Engineer: Which surface does this nanobody cover on its target, a DUF3052 domain-containing protein from an unclassified Azospirillum?

The target sequence: MPDTLPETLLLTPGTRARLIGLPKSLAPLFEPLPPGVHLNESGAEPAGWLMLFAKDRPALDAFATVAVSEVAYDGVLWIAHREDHLPADTVRQAMEPFGFDAVAAAPLTEAWMALRFRPKERVAPEI

The starting nanobody, numbered sequentially rather than by an antibody scheme: QVQLVESGGGLVQAGGSLRLSCAASGRSFSRFIMGWFRQAPGKEREFVAAISRGGSTTYYADSVKGRFTISRDNAKNTVYLQMNSLKPEDTAVYYCAAILALDLLNLNNVPNAYWGQGTQVTVSS

Predicted starting complex, target first:
């Protein structure tokens, strides 16, 4: 059986999650949430799962620091991006100063892709 | 379910070109990252190329960069692999894949994908 979207995005039941900049048009992708998932508000305790939605470079530049600070150290960080306005390589380069490497890519819609990032010191070699 | 059928394989001399096609049916083609993999006799299946849902982002194995080009036509539910400057080392069965998520640390690691039956490419010296 192929994974559902939450499974593909590693959004597990019971997770404290954060969505930053969720476009209205994408809201149905996150309804319903998996059982027990709680959406954090700004300034809450670190989220075990976070997705930042960046339609363009200015949006990414404005919110990347917030996303990095609000995701738990061992949490899942996704950056969703509009491929036609914000190429994947640009997102990777923007995250380099934060010490994060892209480790996965997943489609959300025809226009939006998501990249998962982890701190470089936690990017493990093959197990 | 999605069904994938590859075509366009065959015998070609080194330095030549081939274009592989992969026709998809069933579930929406545009839902997937589409990819090409290959398996030579006695070797494990290896990543060749992948393309995002919208077609704007491509990924290539180092061994094929500059020689192979992946593309997709979502209106026709088809993904293509243009293979130029072919070498005997490119001899393999080529498989089309519909991928839900791509592992960027190990492009060969595709735990959740739909696969085609494969098409043989043979490059003679």
């Amino acid at each position: 059986m192929p994974d559902t979207l939450p499974e593909t995005l590693l959004l597990t039941p019971g997770t404290r999650a954060r969505l930053i900049g969720l476009p209205k048009s994408l809201a149905p992708l996150f309804e319903p949430l998996p059982p027990g998932v709680h959406l954090n508000e700004s300034g809450a305790e670190p989220a075990g799962w976070l997705m930042l939605f960046a339609k363009d470079r200015p949006a990414l530049d404005a919110f990347a620091t917030v996303a990095v600070s609000e995701v738990a150290y061992d949490g899942v960080l996704w950056i969703a991006h509009r491929e036609d306005h914000l190429p994947a390589d640009t997102v990777r380069q923007a995250m380099e100063p934060f010490g994060f490497d892209a480790v996965a890519a997943a489609p959300l819609t025809e226009a939006w892709m998501a990249l998962r990032f982890r701190p470089k010191e936690r990017v493990a070699p093959e197990i | 379910q999605v069904q994938l059928v590859e075509s366009g394989g065959g015998l070609v001399q080194a330095g030549g070109s081939l274009r592989l096609s992969c026709a998809a049916s069933g579930r929406s083609f545009s839902r997937f990252i589409m990819g090409w993999f290959r398996q030579a006799p006695g070797k494990e299946r290896e990543f060749v190329a992948a393309i995002s849902r919208g077609g704007s982002t491509t990924y290539y194995a180092d061994s094929v960069k500059g020689r192979f080009t992946i593309s997709r036509d979502n209106a026709k539910n088809t993904v293509y692999l243009q293979m130029n400057s072919l070498k005997p080392e490119d001899t393999a069965v080529y498989y089309c894949a519909a991928i839900l998520a791509l592992d960027l640390l190990n492009l060969n690691n595709v735990p959740n994908a739909y696969w085609g039956q494969g098409t043989q490419v043979t490059v003679s010296s």

Analyst: The modelled site spans strands, neighbouring loops and the N-terminal stretch, though the starting design has no reliable placement. Structures and outcomes alike are computed, with each effect taken from a comparison of predicted interfaces.

Engineer: What does R31Y in the binder's CDR1 do?

Analyst: It is expected to hurt. Neither the arginine nor the tyrosine version docks convincingly, so no contact explains the difference.

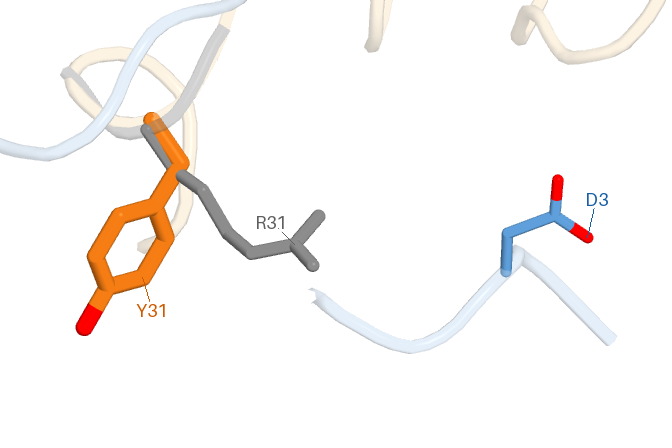
R31Y near target Asp3, with the old side chain gray, the new one orange and target residues blue. Dashes in these pictures mark polar contacts in a single prediction; some don't hold up in repeat predictions, and the text doesn't count them.

Engineer: And N112E, in CDR3?

Analyst: A predicted loss. It adds a negative charge, but the binding mode stays uncertain, leaving the cause open.

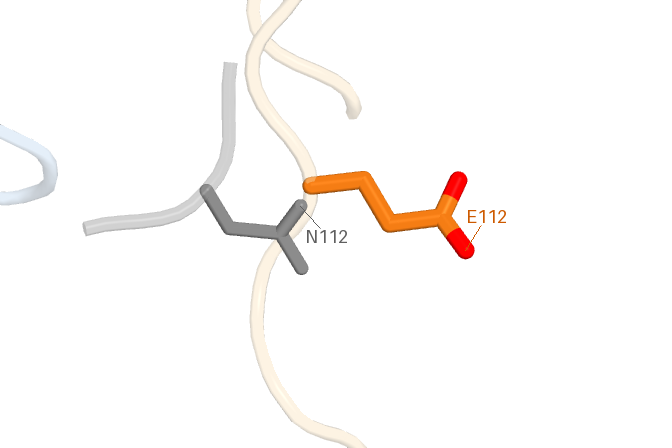
N112E, with the old binder laid onto the new pose and no target residue close enough to draw.

Engineer: What about L102F in the same loop?

Analyst: The modelled interface deteriorates. With no trustworthy pose for leucine or the larger aromatic ring, I cannot say why.

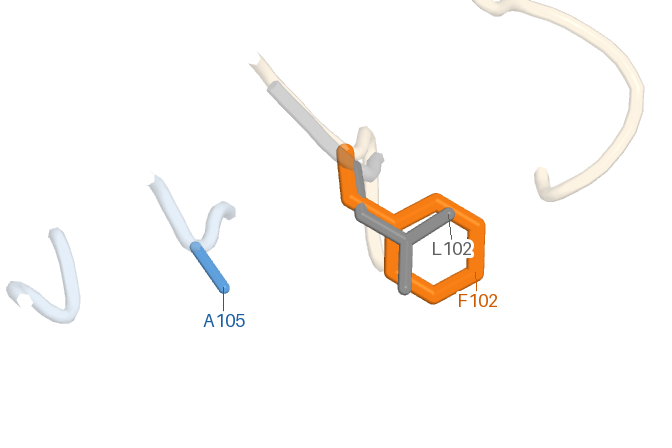
L102F beside target Ala105.

Engineer: How does A101L fare?

Analyst: It is a predicted gain. The nanobody now takes a defined position, with Leu101 resting against the target's helical Thr8. The longer hydrophobic side chain probably reaches surface that alanine cannot. This mutant becomes the parent sequence.

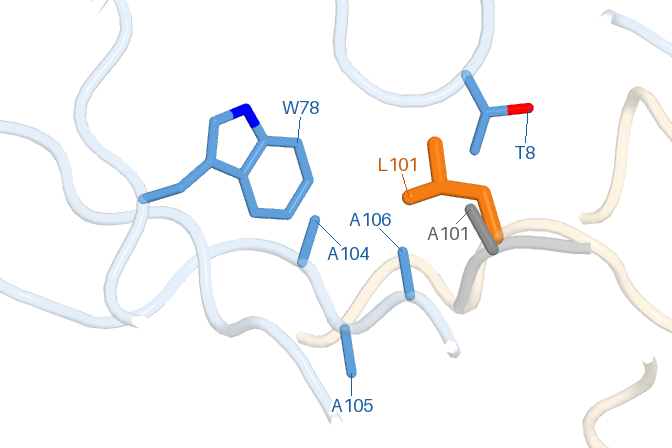
A101L with target Thr8, Trp78 and Ala104 to Ala106.

Engineer: Further along CDR3, what does L104T do?

Analyst: It is predicted to destabilize the complex severely. Binder Leu104 lies across the target strand from Ala102 to Ala105 and forms a backbone-to-backbone hydrogen bond with Val103. With threonine, the model no longer settles on a pose. A shorter, polar side chain presumably covers this nonpolar strand poorly.

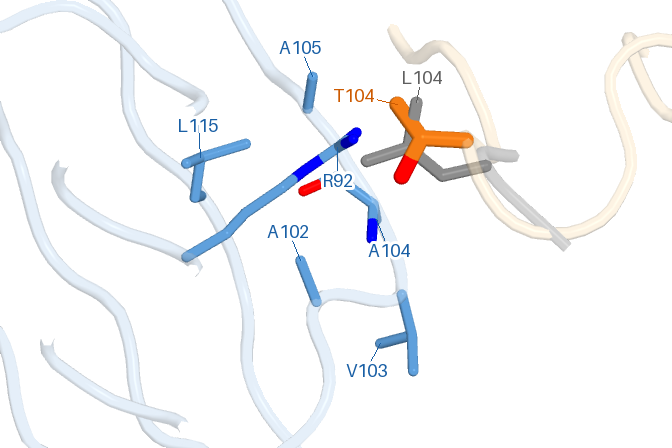
L104T laid onto the earlier design's pose, with target residues including Ala102 to Ala105.

Engineer: And its neighbour, D103M?

Analyst: The modelled interface improves. Aspartate only grazes target Val103, and methionine grazes Val103 and Ala104. In CDR2, binder Ser56 trades packing against target Glu83 for a hydrogen bond to it. The contacts at the changed position are light, so the benefit may come from removing a charge beside a nonpolar strand. Met103 joins the parent sequence.

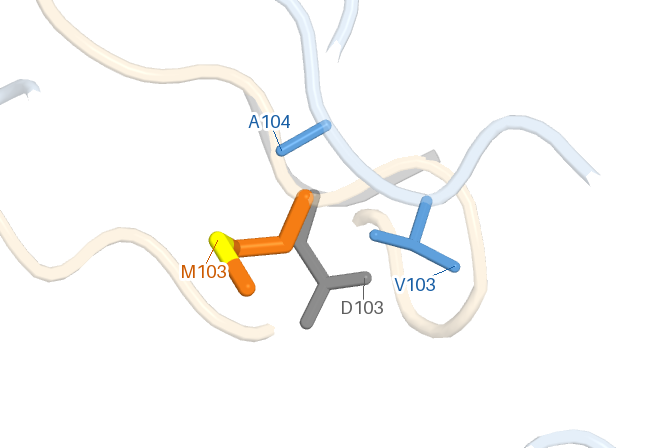
D103M beside target Val103 and Ala104.

Engineer: What happens with G54L in CDR2?

Analyst: It is expected to help. Glycine hardly reaches target Glu83, whereas Leu54 packs against Glu83 and Asp84 and hydrogen-bonds to Glu83 through its backbone. Binder Arg53 and Ser56 also gain backbone bonds to that glutamate, and Ser56 packs against it again, although Thr57 loses its bond. The loop seems to close around the acidic side chain, a natural partner for backbone NH groups. The change is kept.

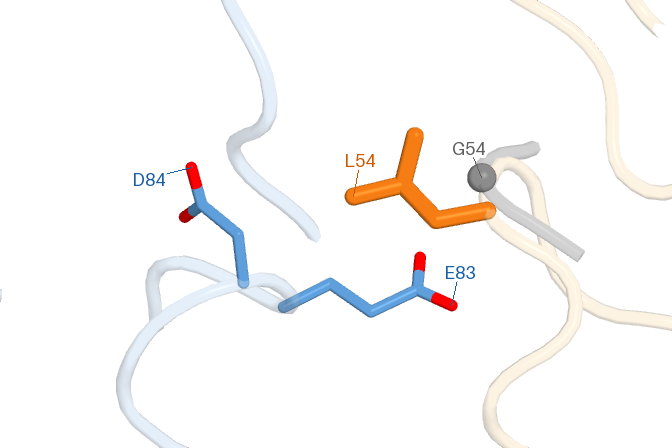
G54L with target Glu83 and Asp84.

Engineer: Next to it, R53P?

Analyst: This is predicted to stabilize the complex. Arginine contacts target Pro107, Ala111 and Met113, besides its backbone bond to Glu83. Proline has no backbone NH to donate and keeps only the Met113 contact. The contacts therefore do not explain the result, though proline may stiffen the loop in a useful shape. Pro53 is carried forward.

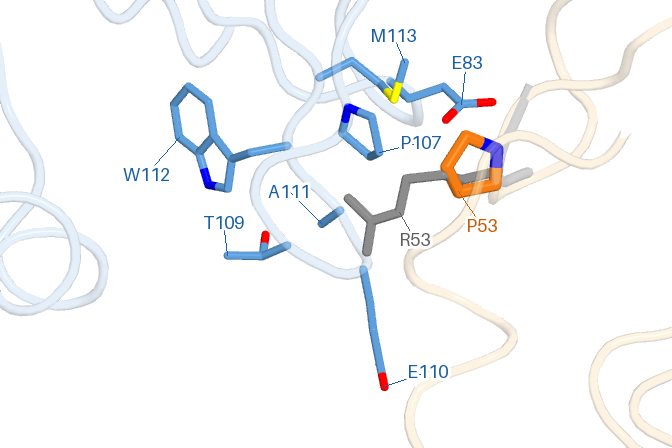
R53P with target residues including Glu83, Pro107, Ala111 and Met113.

Engineer: Back in CDR3, what about Y114R?

Analyst: The prediction is essentially unchanged. Tyrosine sits against target Pro2, while arginine finds no lasting partner. Binder Asn112 meanwhile gains a hydrogen bond to target Asp3 and loses the one to Thr8. The ring's contact appears dispensable, but the parent sequence keeps Tyr114.

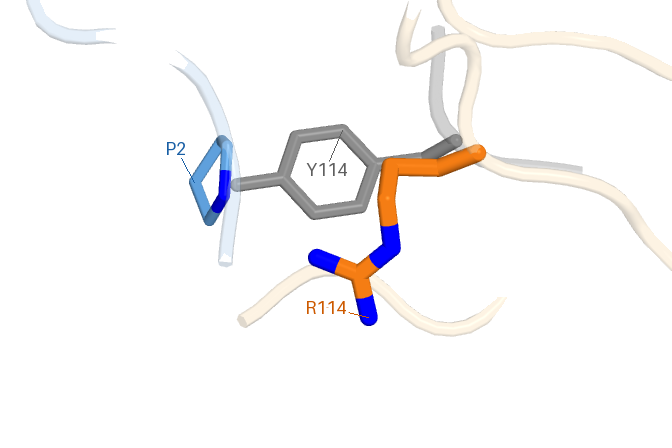
Y114R beside target Pro2.

Engineer: What does S52A do in CDR2?

Analyst: It comes out about neutral. Serine hydrogen-bonds to target Glu83, and alanine, lacking the hydroxyl, only brushes it. Perhaps the rest of the loop holds the glutamate well enough. Ser52 stays.

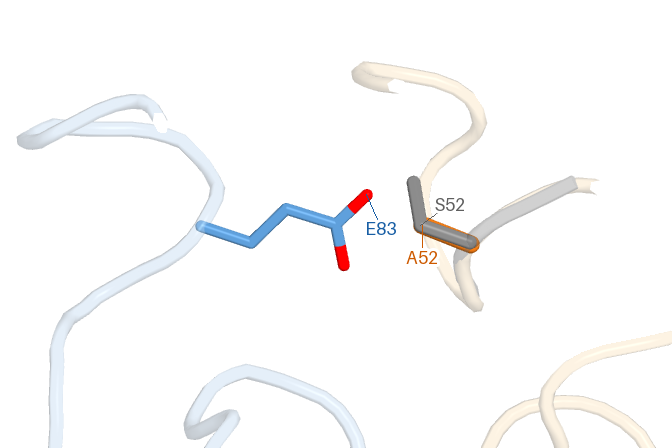
S52A beside target Glu83.

Engineer: And I33S in CDR1?

Analyst: A large predicted loss. Isoleucine nestles against target Ala105, Pro107 and Met113, a hydrophobic patch, and the serine mutant has no dependable pose. A small polar side chain likely leaves that patch unfilled.

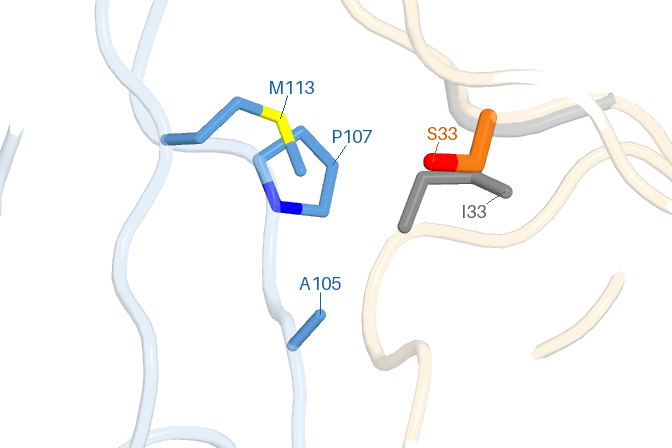
I33S laid onto the earlier design's pose, with target Ala105, Pro107 and Met113.

Engineer: How does S56R, in CDR2, turn out?

Analyst: The modelled interface deteriorates sharply. Serine packs against target Glu83 and bonds to it through both backbone and side chain. With arginine, the docking becomes uncertain. A positive charge might seem suited to this acidic loop, but its bulk probably disrupts the close fit.

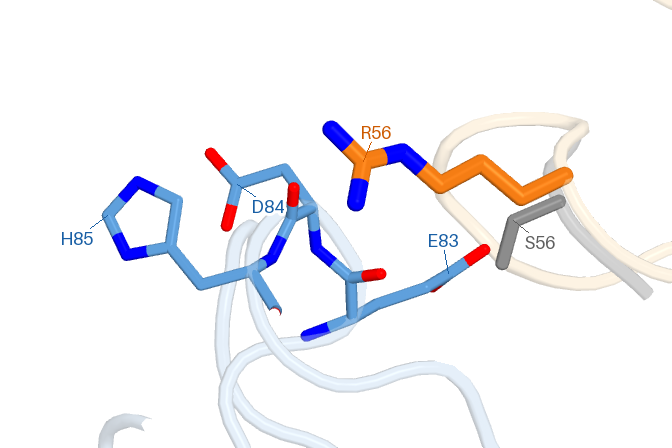
S56R laid onto the earlier design's pose, with target Glu83, Asp84 and His85.

Engineer: What about N112M in CDR3?

Analyst: There is no clear predicted difference. Asparagine lies against target Pro2 and Asp3, hydrogen-bonding to the Asp3 backbone and to Thr8. Methionine instead contacts Thr4, Glu7 and Thr8, and binder Tyr114 loses touch with Pro2. New packing may offset the lost bonds. The parent sequence retains Asn112.

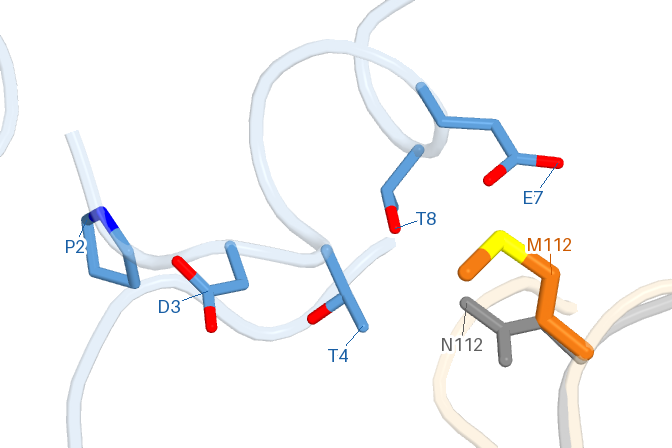
N112M with target Pro2, Asp3, Thr4, Glu7 and Thr8.

Engineer: And R31E in CDR1?

Analyst: It is expected to hurt badly. Arg31 now rests against target Glu110, and the glutamate mutant loses its defined placement. Repulsion between like charges is plausible. Tyrosine also fared worse here, albeit in the poorly placed starting design, so arginine's positive charge may itself be useful.

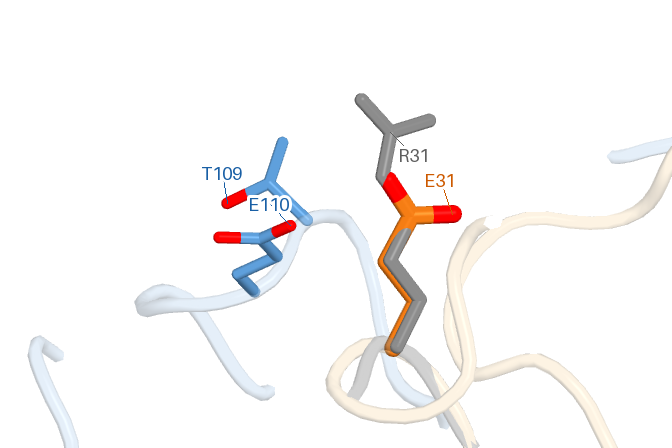
R31E laid onto the earlier design's pose, with target Thr109 and Glu110.

Engineer: What does S52W do in CDR2?

Analyst: The modelled interface holds roughly level. Tryptophan gives up serine's bond to target Glu83 and spreads over His81, Glu83, Ala88, Ala105, Met113 and Leu115. Since alanine is also neutral, this position seems tolerant of size, and broader contact alone brings no predicted advantage. Ser52 remains.

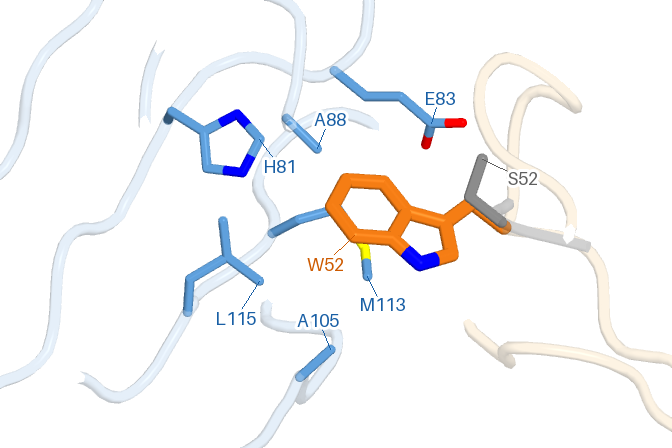
S52W with target His81, Glu83, Ala88, Ala105, Met113 and Leu115.

Engineer: How about L100G in CDR3?

Analyst: It is predicted to destabilize the complex greatly. Leucine only skims target Pro2, Thr8 and Ala105 to Pro107, yet the glycine mutant has no convincing pose. Such light contacts hardly account for that. Leucine may support the shape of CDR3, which flexible glycine would loosen.

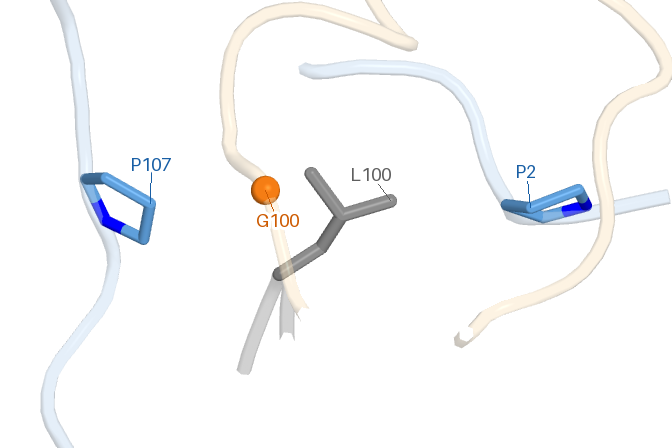
L100G laid onto the earlier design's pose, with target Pro2 and Pro107.

Engineer: And L104S in that loop?

Analyst: A predicted loss. Serine keeps the backbone bond and the contact with target Val103, but gives up leucine's packing against Ala102 and Ala104. Together with the threonine result, this suggests that the strand needs hydrophobic cover as well as backbone pairing. Threonine's heavier penalty came in an earlier parent sequence, so the two are not directly comparable.

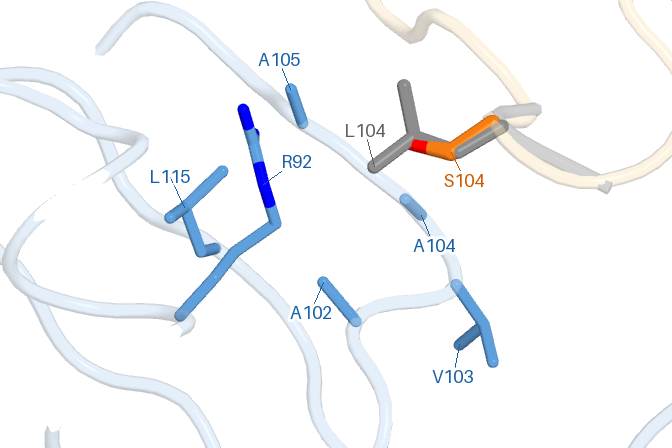
L104S with target residues including Ala102 to Ala105.

Engineer: Which design comes out best overall?

Analyst: The one combining A101L, D103M, G54L and R53P. Its modelled interface is confidently placed and far better than the start's, though whether it really binds is unknown.

Its sequence: QVQLVESGGGLVQAGGSLRLSCAASGRSFSRFIMGWFRQAPGKEREFVAAISPLGSTTYYADSVKGRFTISRDNAKNTVYLQMNSLKPEDTAVYYCAAILLLMLLNLNNVPNAYWGQGTQVTVSS

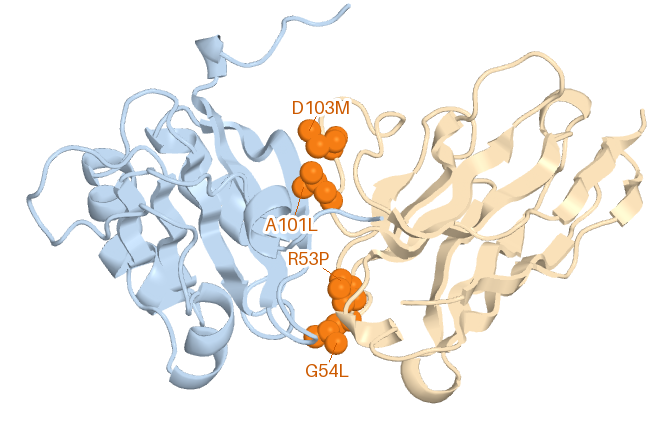
The whole final complex, with the target pale blue, the binder pale orange and side chains that differ from the start as orange spheres.

Engineer: So what does this target want from a binder?

Analyst: The predictions favor hydrophobic cover along its strand from Ala102 to Ala106. Binder Leu102 and Leu104 pair backbones with target Ala105 and Val103, and the Leu104 side chain lies over the strand. Nearby, they favor Ile33 on the target's Ala105, Pro107 and Met113 patch, Leu101 against Thr8, leucine at binder position 100 and methionine over aspartate at 103.

At the acidic loops, they favor a CDR2 that wraps target Glu83 in hydrogen bonds, with Pro53, Leu54 and a small Ser56, and they favor Arg31 beside target Glu110. Binder positions 52, 112 and 114 show some latitude, although glutamate at 112 fares poorly in the starting design.

They argue against small polar residues at binder positions 33 and 104, glycine at 100, bulky arginine at 56 and a negative charge at 31.